Student: The target is a putative transcriptional regulator from Bacillota: MTRHKRERFKQLRRAYGTQDKVGAAVGVTGTMIRYIENGNATPSGKLMLKLSFLFDTPVNELFPDVEMEAQSEAVLDALR

The starting design is a 65-residue minibinder: SEERRRAIERVKRQIRETLAEEEAIAEQIEASGGGPEMERLLERQHRLAERLRALVAEYRRLRAQ

Where do they meet?

Tutor: Every structure and binding verdict here comes from prediction, not measurement. The binder's two helices span the target's M32 and Y35, its loop around T42 and S44, and an acidic and nonpolar stretch from E69 to A78. Mutated positions are always the binder's, and their partners the target's. Each mutant is compared with the reference, the best design so far.

Student: What about R to M at position 16 and E to L at position 30?

Tutor: R16 hydrogen-bonds to the backbone of A78. E30 lies against V28 and L47 and hydrogen-bonds to S44's side chain and backbone. The predicted effect is strongly negative, with no reliable pose. Neither new side chain can make those bonds, which may explain it.

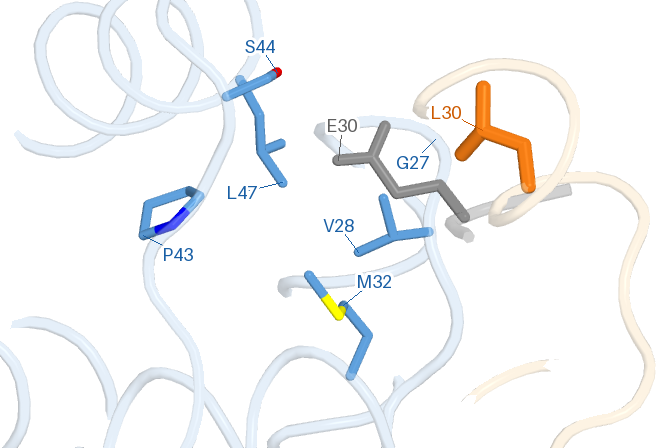
E to L at position 30, old side chain gray and new orange, with target V28, S44 and L47 in blue. These views use one predicted model apiece and draw its polar contacts as dashes; the discussion ignores those that don't recur across predictions.

Student: And L to V at position 42 with R to N at position 63?

Tutor: L42 touches Y35 and A41, and R63 forms a salt bridge with E73. The predicted effect is neutral, so the reference stays. V42 keeps only Y35 and N63 has no steady partner, suggesting the lost contacts are dispensable or offset by gains elsewhere.

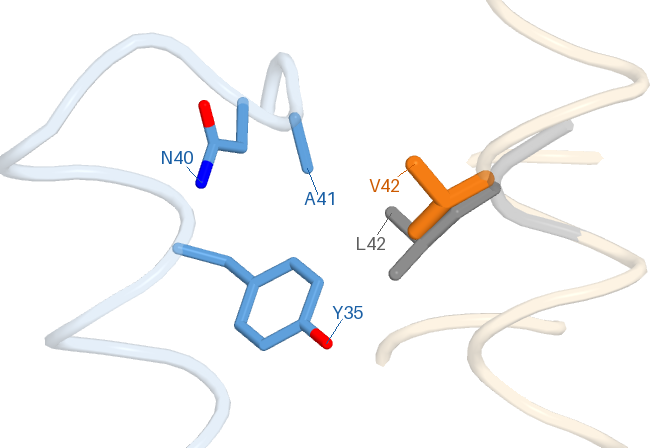
L to V at position 42, near target Y35 and A41.

Student: I to L at position 15 and L to M at position 19?

Tutor: I15 nestles against A74, V75 and A78, while L19 grazes V75 and L79. This mutant is expected to reduce affinity. M19 settles onto both partners, but L15 loses V75, perhaps because leucine branches differently.

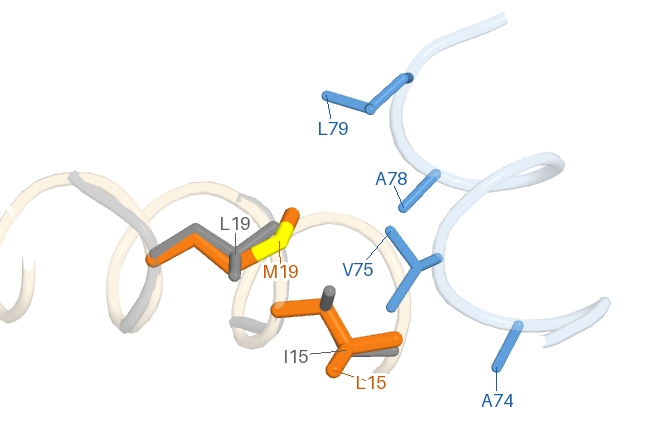
I to L at position 15 and L to M at position 19, near target V75 and L79.

Student: R to F at position 16, L to A at 19, E to H at 30 and R to K at 63?

Tutor: The originals meet A78, V75, S44 and E73, respectively. A large drop in affinity is expected. No dependable pose emerges, possibly because the hydrogen bonds from positions 16 and 30 are disrupted.

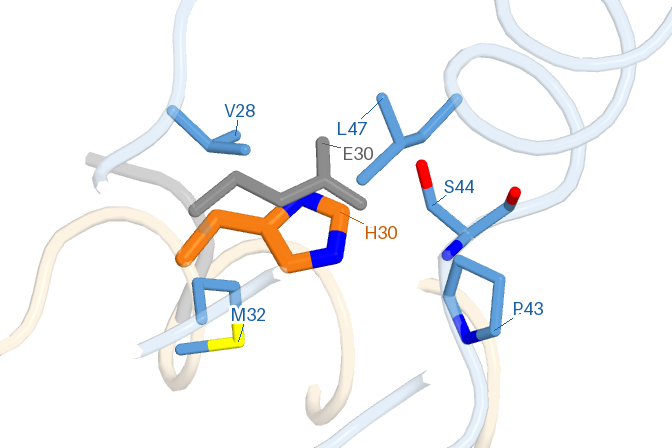
E to H at position 30, near target S44 and L47.

Student: L to F at position 19, A to K at 26, M to R at 38 and R to F at 63?

Tutor: L19 brushes V75, A26 touches S44, M38 covers M32 and Y35, and R63 pairs with E73. The predicted effect is strongly negative. F19 rests on V75 and L79 and K26 adds T42, but R38 loses M32 and F63 has no partner. Long, charged side chains may fit poorly at 26 and 38.

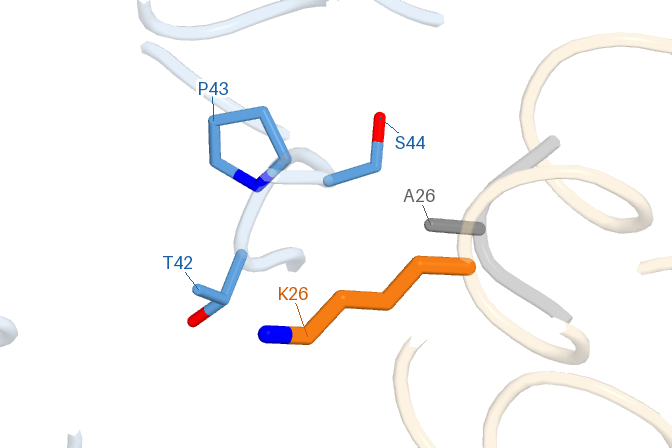
A to K at position 26, near target T42 and S44.

Student: R to L at position 16, E to P at 23, I to N at 29 and Y to I at 59?

Tutor: R16, E23 and Y59 hydrogen-bond to A78, G45 and D77, respectively, and I29 touches M32. These mutations are expected to reduce affinity sharply. The pose is uncertain; lost hydrogen bonds and a proline within a helix are plausible causes.

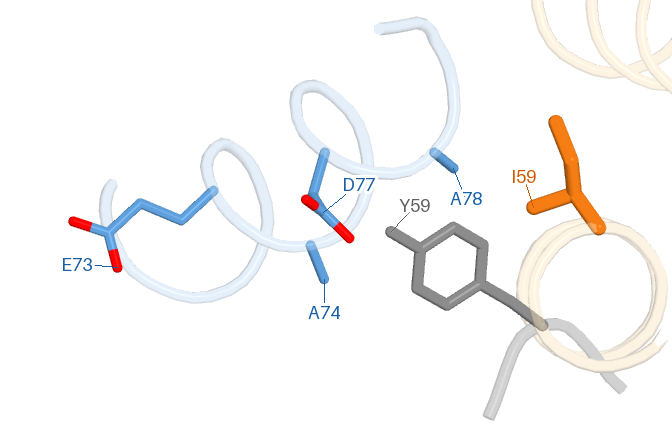
Y to I at position 59, near target A74 and D77.

Student: I to R at position 15, R to K at 16, E to D at 30 and M to V at 38?

Tutor: I15 and R16 meet A78, E30 holds S44, and M38 covers M32. The predicted effect is very negative, without a trustworthy pose. Charge on a nonpolar patch could contribute, as could shorter reach elsewhere.

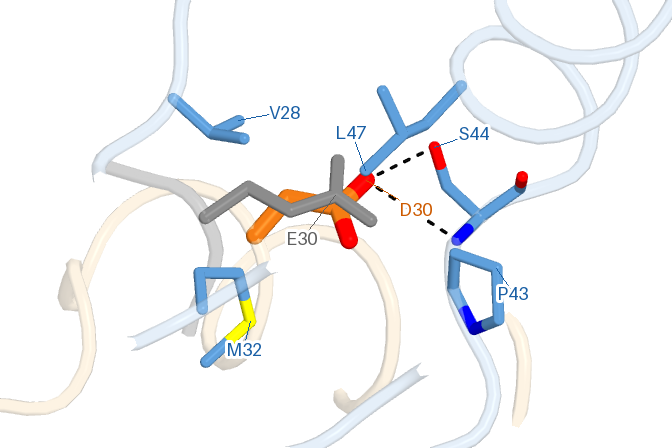
E to D at position 30, near target S44 and L47.

Student: Suppose it is R to M at position 16 with E to M at position 30.

Tutor: The originals hydrogen-bond to A78 and S44. This pair is expected to reduce affinity greatly, and the binder cannot be placed reliably. Length without polar groups seems insufficient at one or both positions.

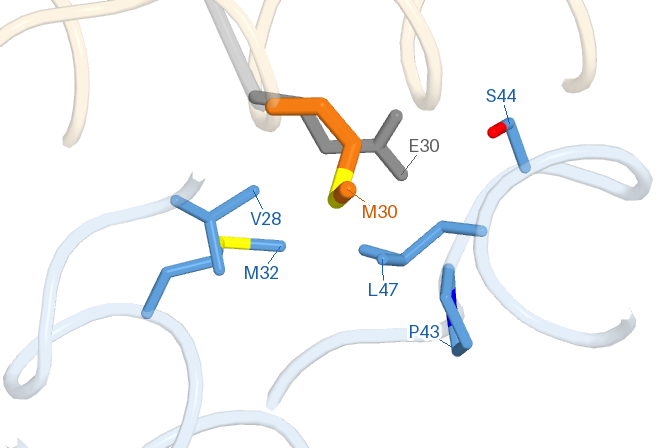
E to M at position 30, overlaid on the reference pose, near target S44 and L47.

Student: R to A at position 16, E to R at 39, L to F at 42 and L to Q at 52?

Tutor: R16 holds A78, E39 hydrogen-bonds to Y35, L42 also touches Y35, and L52 meets E69. The predicted effect is strongly negative. With no credible pose, crowding at target Y35 and losing R16's bond are only guesses.

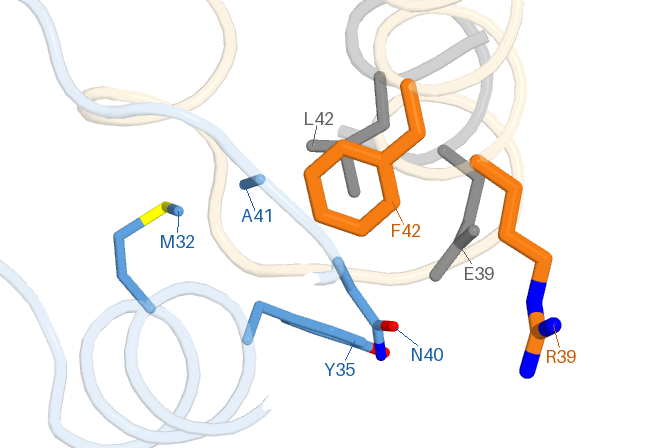
L to F at position 42 and E to R at position 39, near target Y35.

Student: K to G at position 12 and Y to F at position 59?

Tutor: Both originals engage D77, K12 by salt bridge and Y59 by hydrogen bond. Affinity is expected to fall steeply. G12 only skims A78, while F59 keeps A74 and D77 but lacks the hydroxyl. Target D77 probably needs polar partners, though glycine may also loosen the helix.

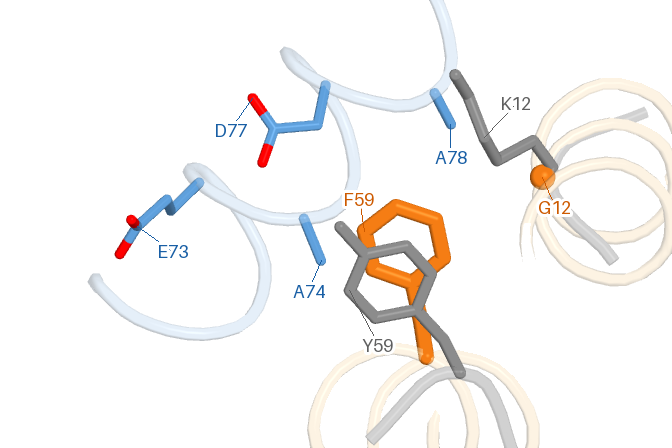
Y to F at position 59 and K to G at position 12, near target D77 and A78.

Student: E to Q at position 23, Q to L at 45, Y to V at 59 and R to Q at 60?

Tutor: The first three hydrogen-bond to G45, T42 and D77, and R60 grazes S72. The predicted effect is heavily negative and the pose unresolved, perhaps because leucine and valine cannot replace those bonds.

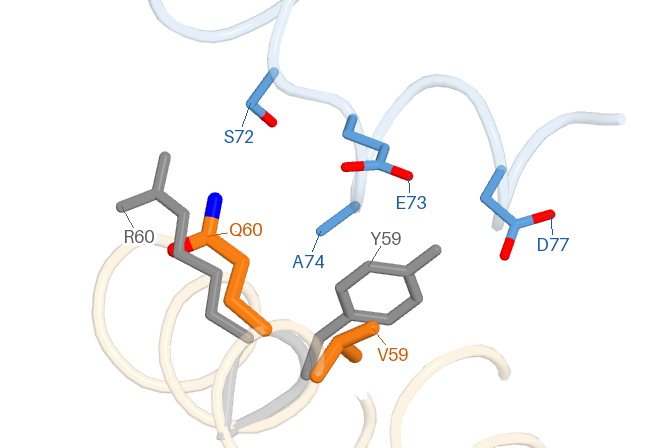
Y to V at position 59 and R to Q at position 60, overlaid on the reference pose, near target S72 and D77.

Student: E to D at positions 27 and 30, Q to R at 45 and Y to E at 59?

Tutor: E27 brushes S44, and the others hydrogen-bond to S44, T42 and D77. This mutant is expected to reduce affinity greatly. No reliable pose remains; E59 might repel target D77.

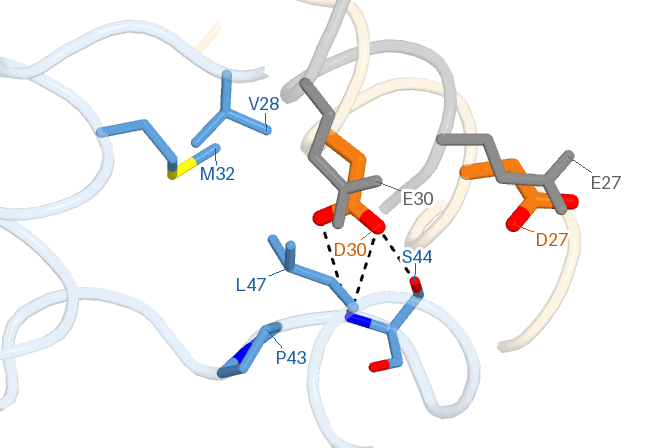
E to D at positions 27 and 30, near target P43 and S44.

Student: R to E at position 5, G to P at 33, L to A at 42 and L to K at 52?

Tutor: R5 and G33 lack steady partners, L42 touches Y35 and A41, and L52 meets E69. The predicted effect is positive, and this becomes the reference. A42 keeps Y35, E5 and P33 stay off the target, and K52 forms a salt bridge with E69. That charge pairing is a plausible cause, though no mutation is isolated.

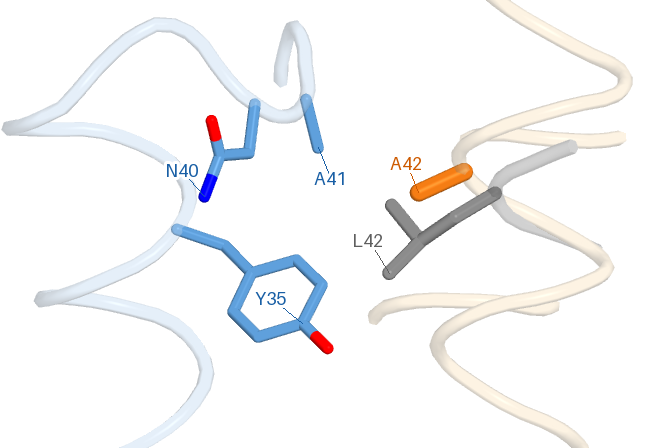
L to A at position 42, near target Y35 and A41.

Student: K to R at position 12, M to L at 38, K to L at 52 and A to R at 57?

Tutor: K12 pairs with D77 and K52 with E69; M38 covers T31, M32 and Y35; A57 has no partner. Expected affinity drops sharply. R12 keeps its bridge and R57 stays free, but L38 retains only Y35 and L52 merely touches E69. Those losses may be responsible.

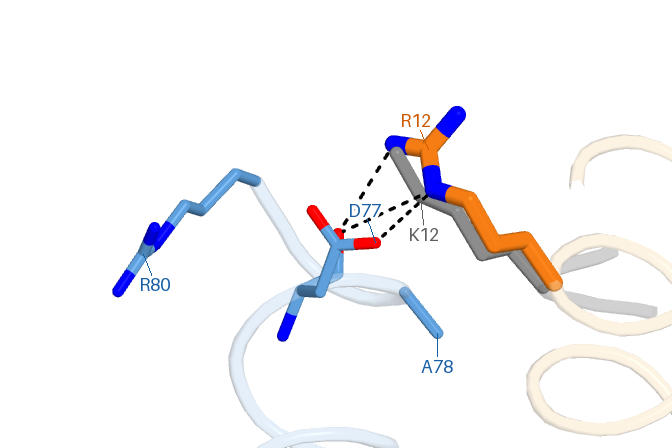
K to R at position 12, near target D77 and A78.

Student: E to Q at positions 23 and 30, A to S at 26 and M to I at 38?

Tutor: E23, A26 and E30 surround target S44, and M38 covers M32. The predicted effect is strongly negative, with no dependable pose. The target's backbone there may prefer carboxylates to amides.

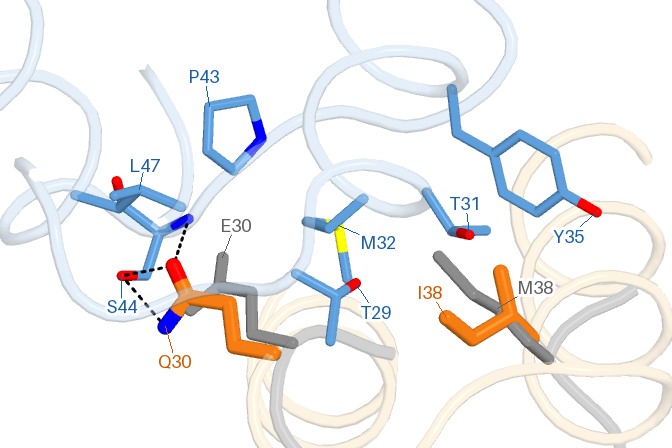
E to Q at position 30 and M to I at position 38, near target M32, Y35 and S44.

Student: E to V at position 23, E to K at 39, A to S at 42 and R to E at 60?

Tutor: E23 hydrogen-bonds to G45, A42 touches Y35, and E39 and R60 graze Y35 and S72. This is expected to reduce affinity. S42 adds a hydrogen bond to N40's backbone and K39 still grazes Y35, but V23 and E60 lose contact. Losing E23's bond may outweigh the gain.

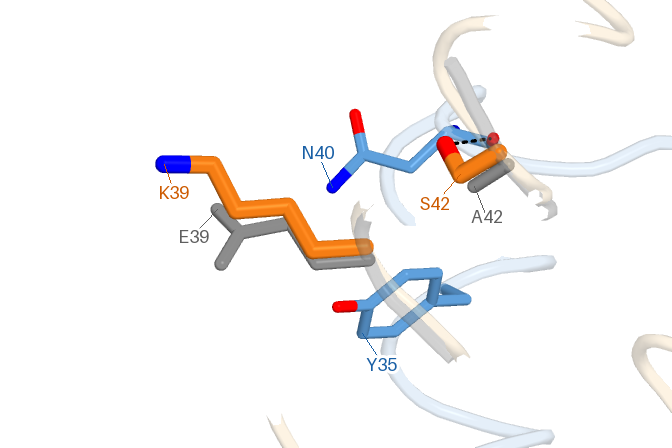
A to S at position 42 and E to K at position 39, near target Y35 and N40.

Student: I to E at position 15 and E to V at position 30?

Tutor: I15 sits on A74, V75 and A78, and E30 holds S44. The predicted effect is very negative, leaving the pose uncertain. Both look mismatched: charge against a nonpolar patch, and hydrocarbon against hydrogen-bond donors.

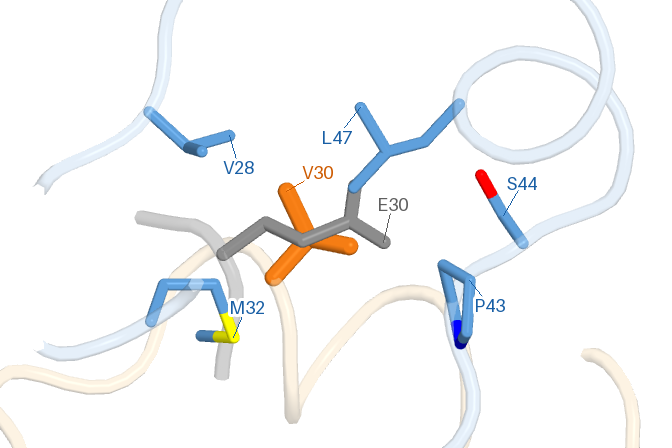
E to V at position 30, near target S44 and L47.

Student: I to M at position 29 and A to R at position 49?

Tutor: I29 touches M32 and A41, while A49 has no steady partner. This mutant is expected to enhance affinity and becomes the reference. M29 keeps both contacts. R49 hydrogen-bonds to T42 and forms salt bridges with D65 and E69, which probably outweighs its closeness to the target's positive R6.

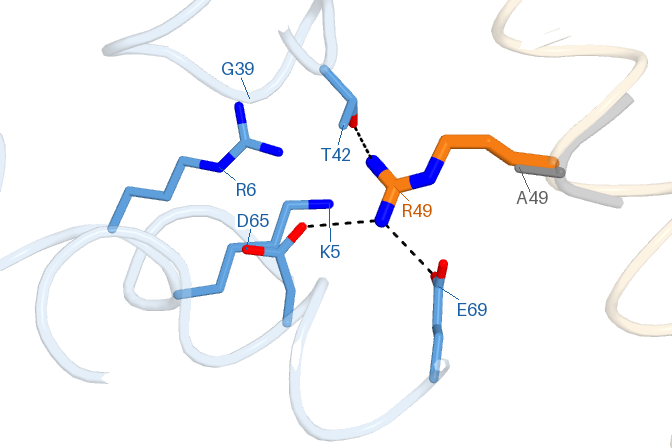
A to R at position 49, near target R6, T42, D65 and E69.

Student: Which design is best overall?

Tutor: That one, which is expected to bind better than the start. It carries E5, M29, P33, A42, R49 and K52: SEERERAIERVKRQIRETLAEEEAIAEQMEASPGGPEMERLAERQHRLRERKRALVAEYRRLRAQ

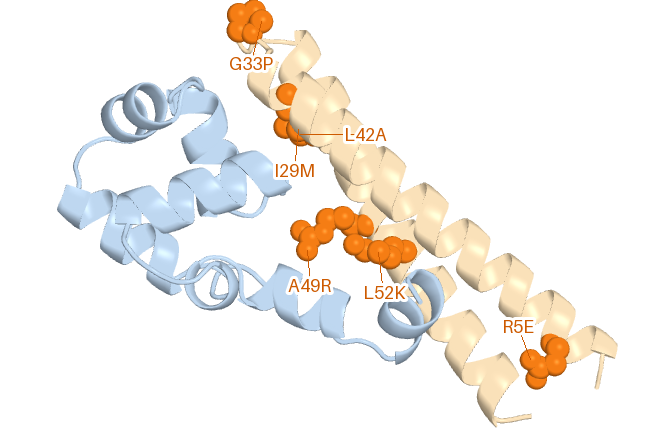
The final complex, target pale blue and binder pale orange, with side chains changed from the start as orange spheres.

Student: So what does this target want?

Tutor: The predictions favor positive side chains at binder positions 49 and 52, facing the target's acidic D65 and E69. They favor keeping binder E23, E30 and Q45 to hydrogen-bond along target T42 to G45, K12 and Y59 to engage target D77, and R16 to hold target A78's backbone. Nonpolar side chains suit the rest: isoleucine at 15 against target V75, and methionine at 38 with methionine or isoleucine at 29 against target M32. Position 42 can be small.

Since the mutations come in groups, these individual roles are inferences. Still, the predictions argue against replacing binder R16, E30 or Y59, putting charge at 15, or placing proline or glycine in the contacting helices.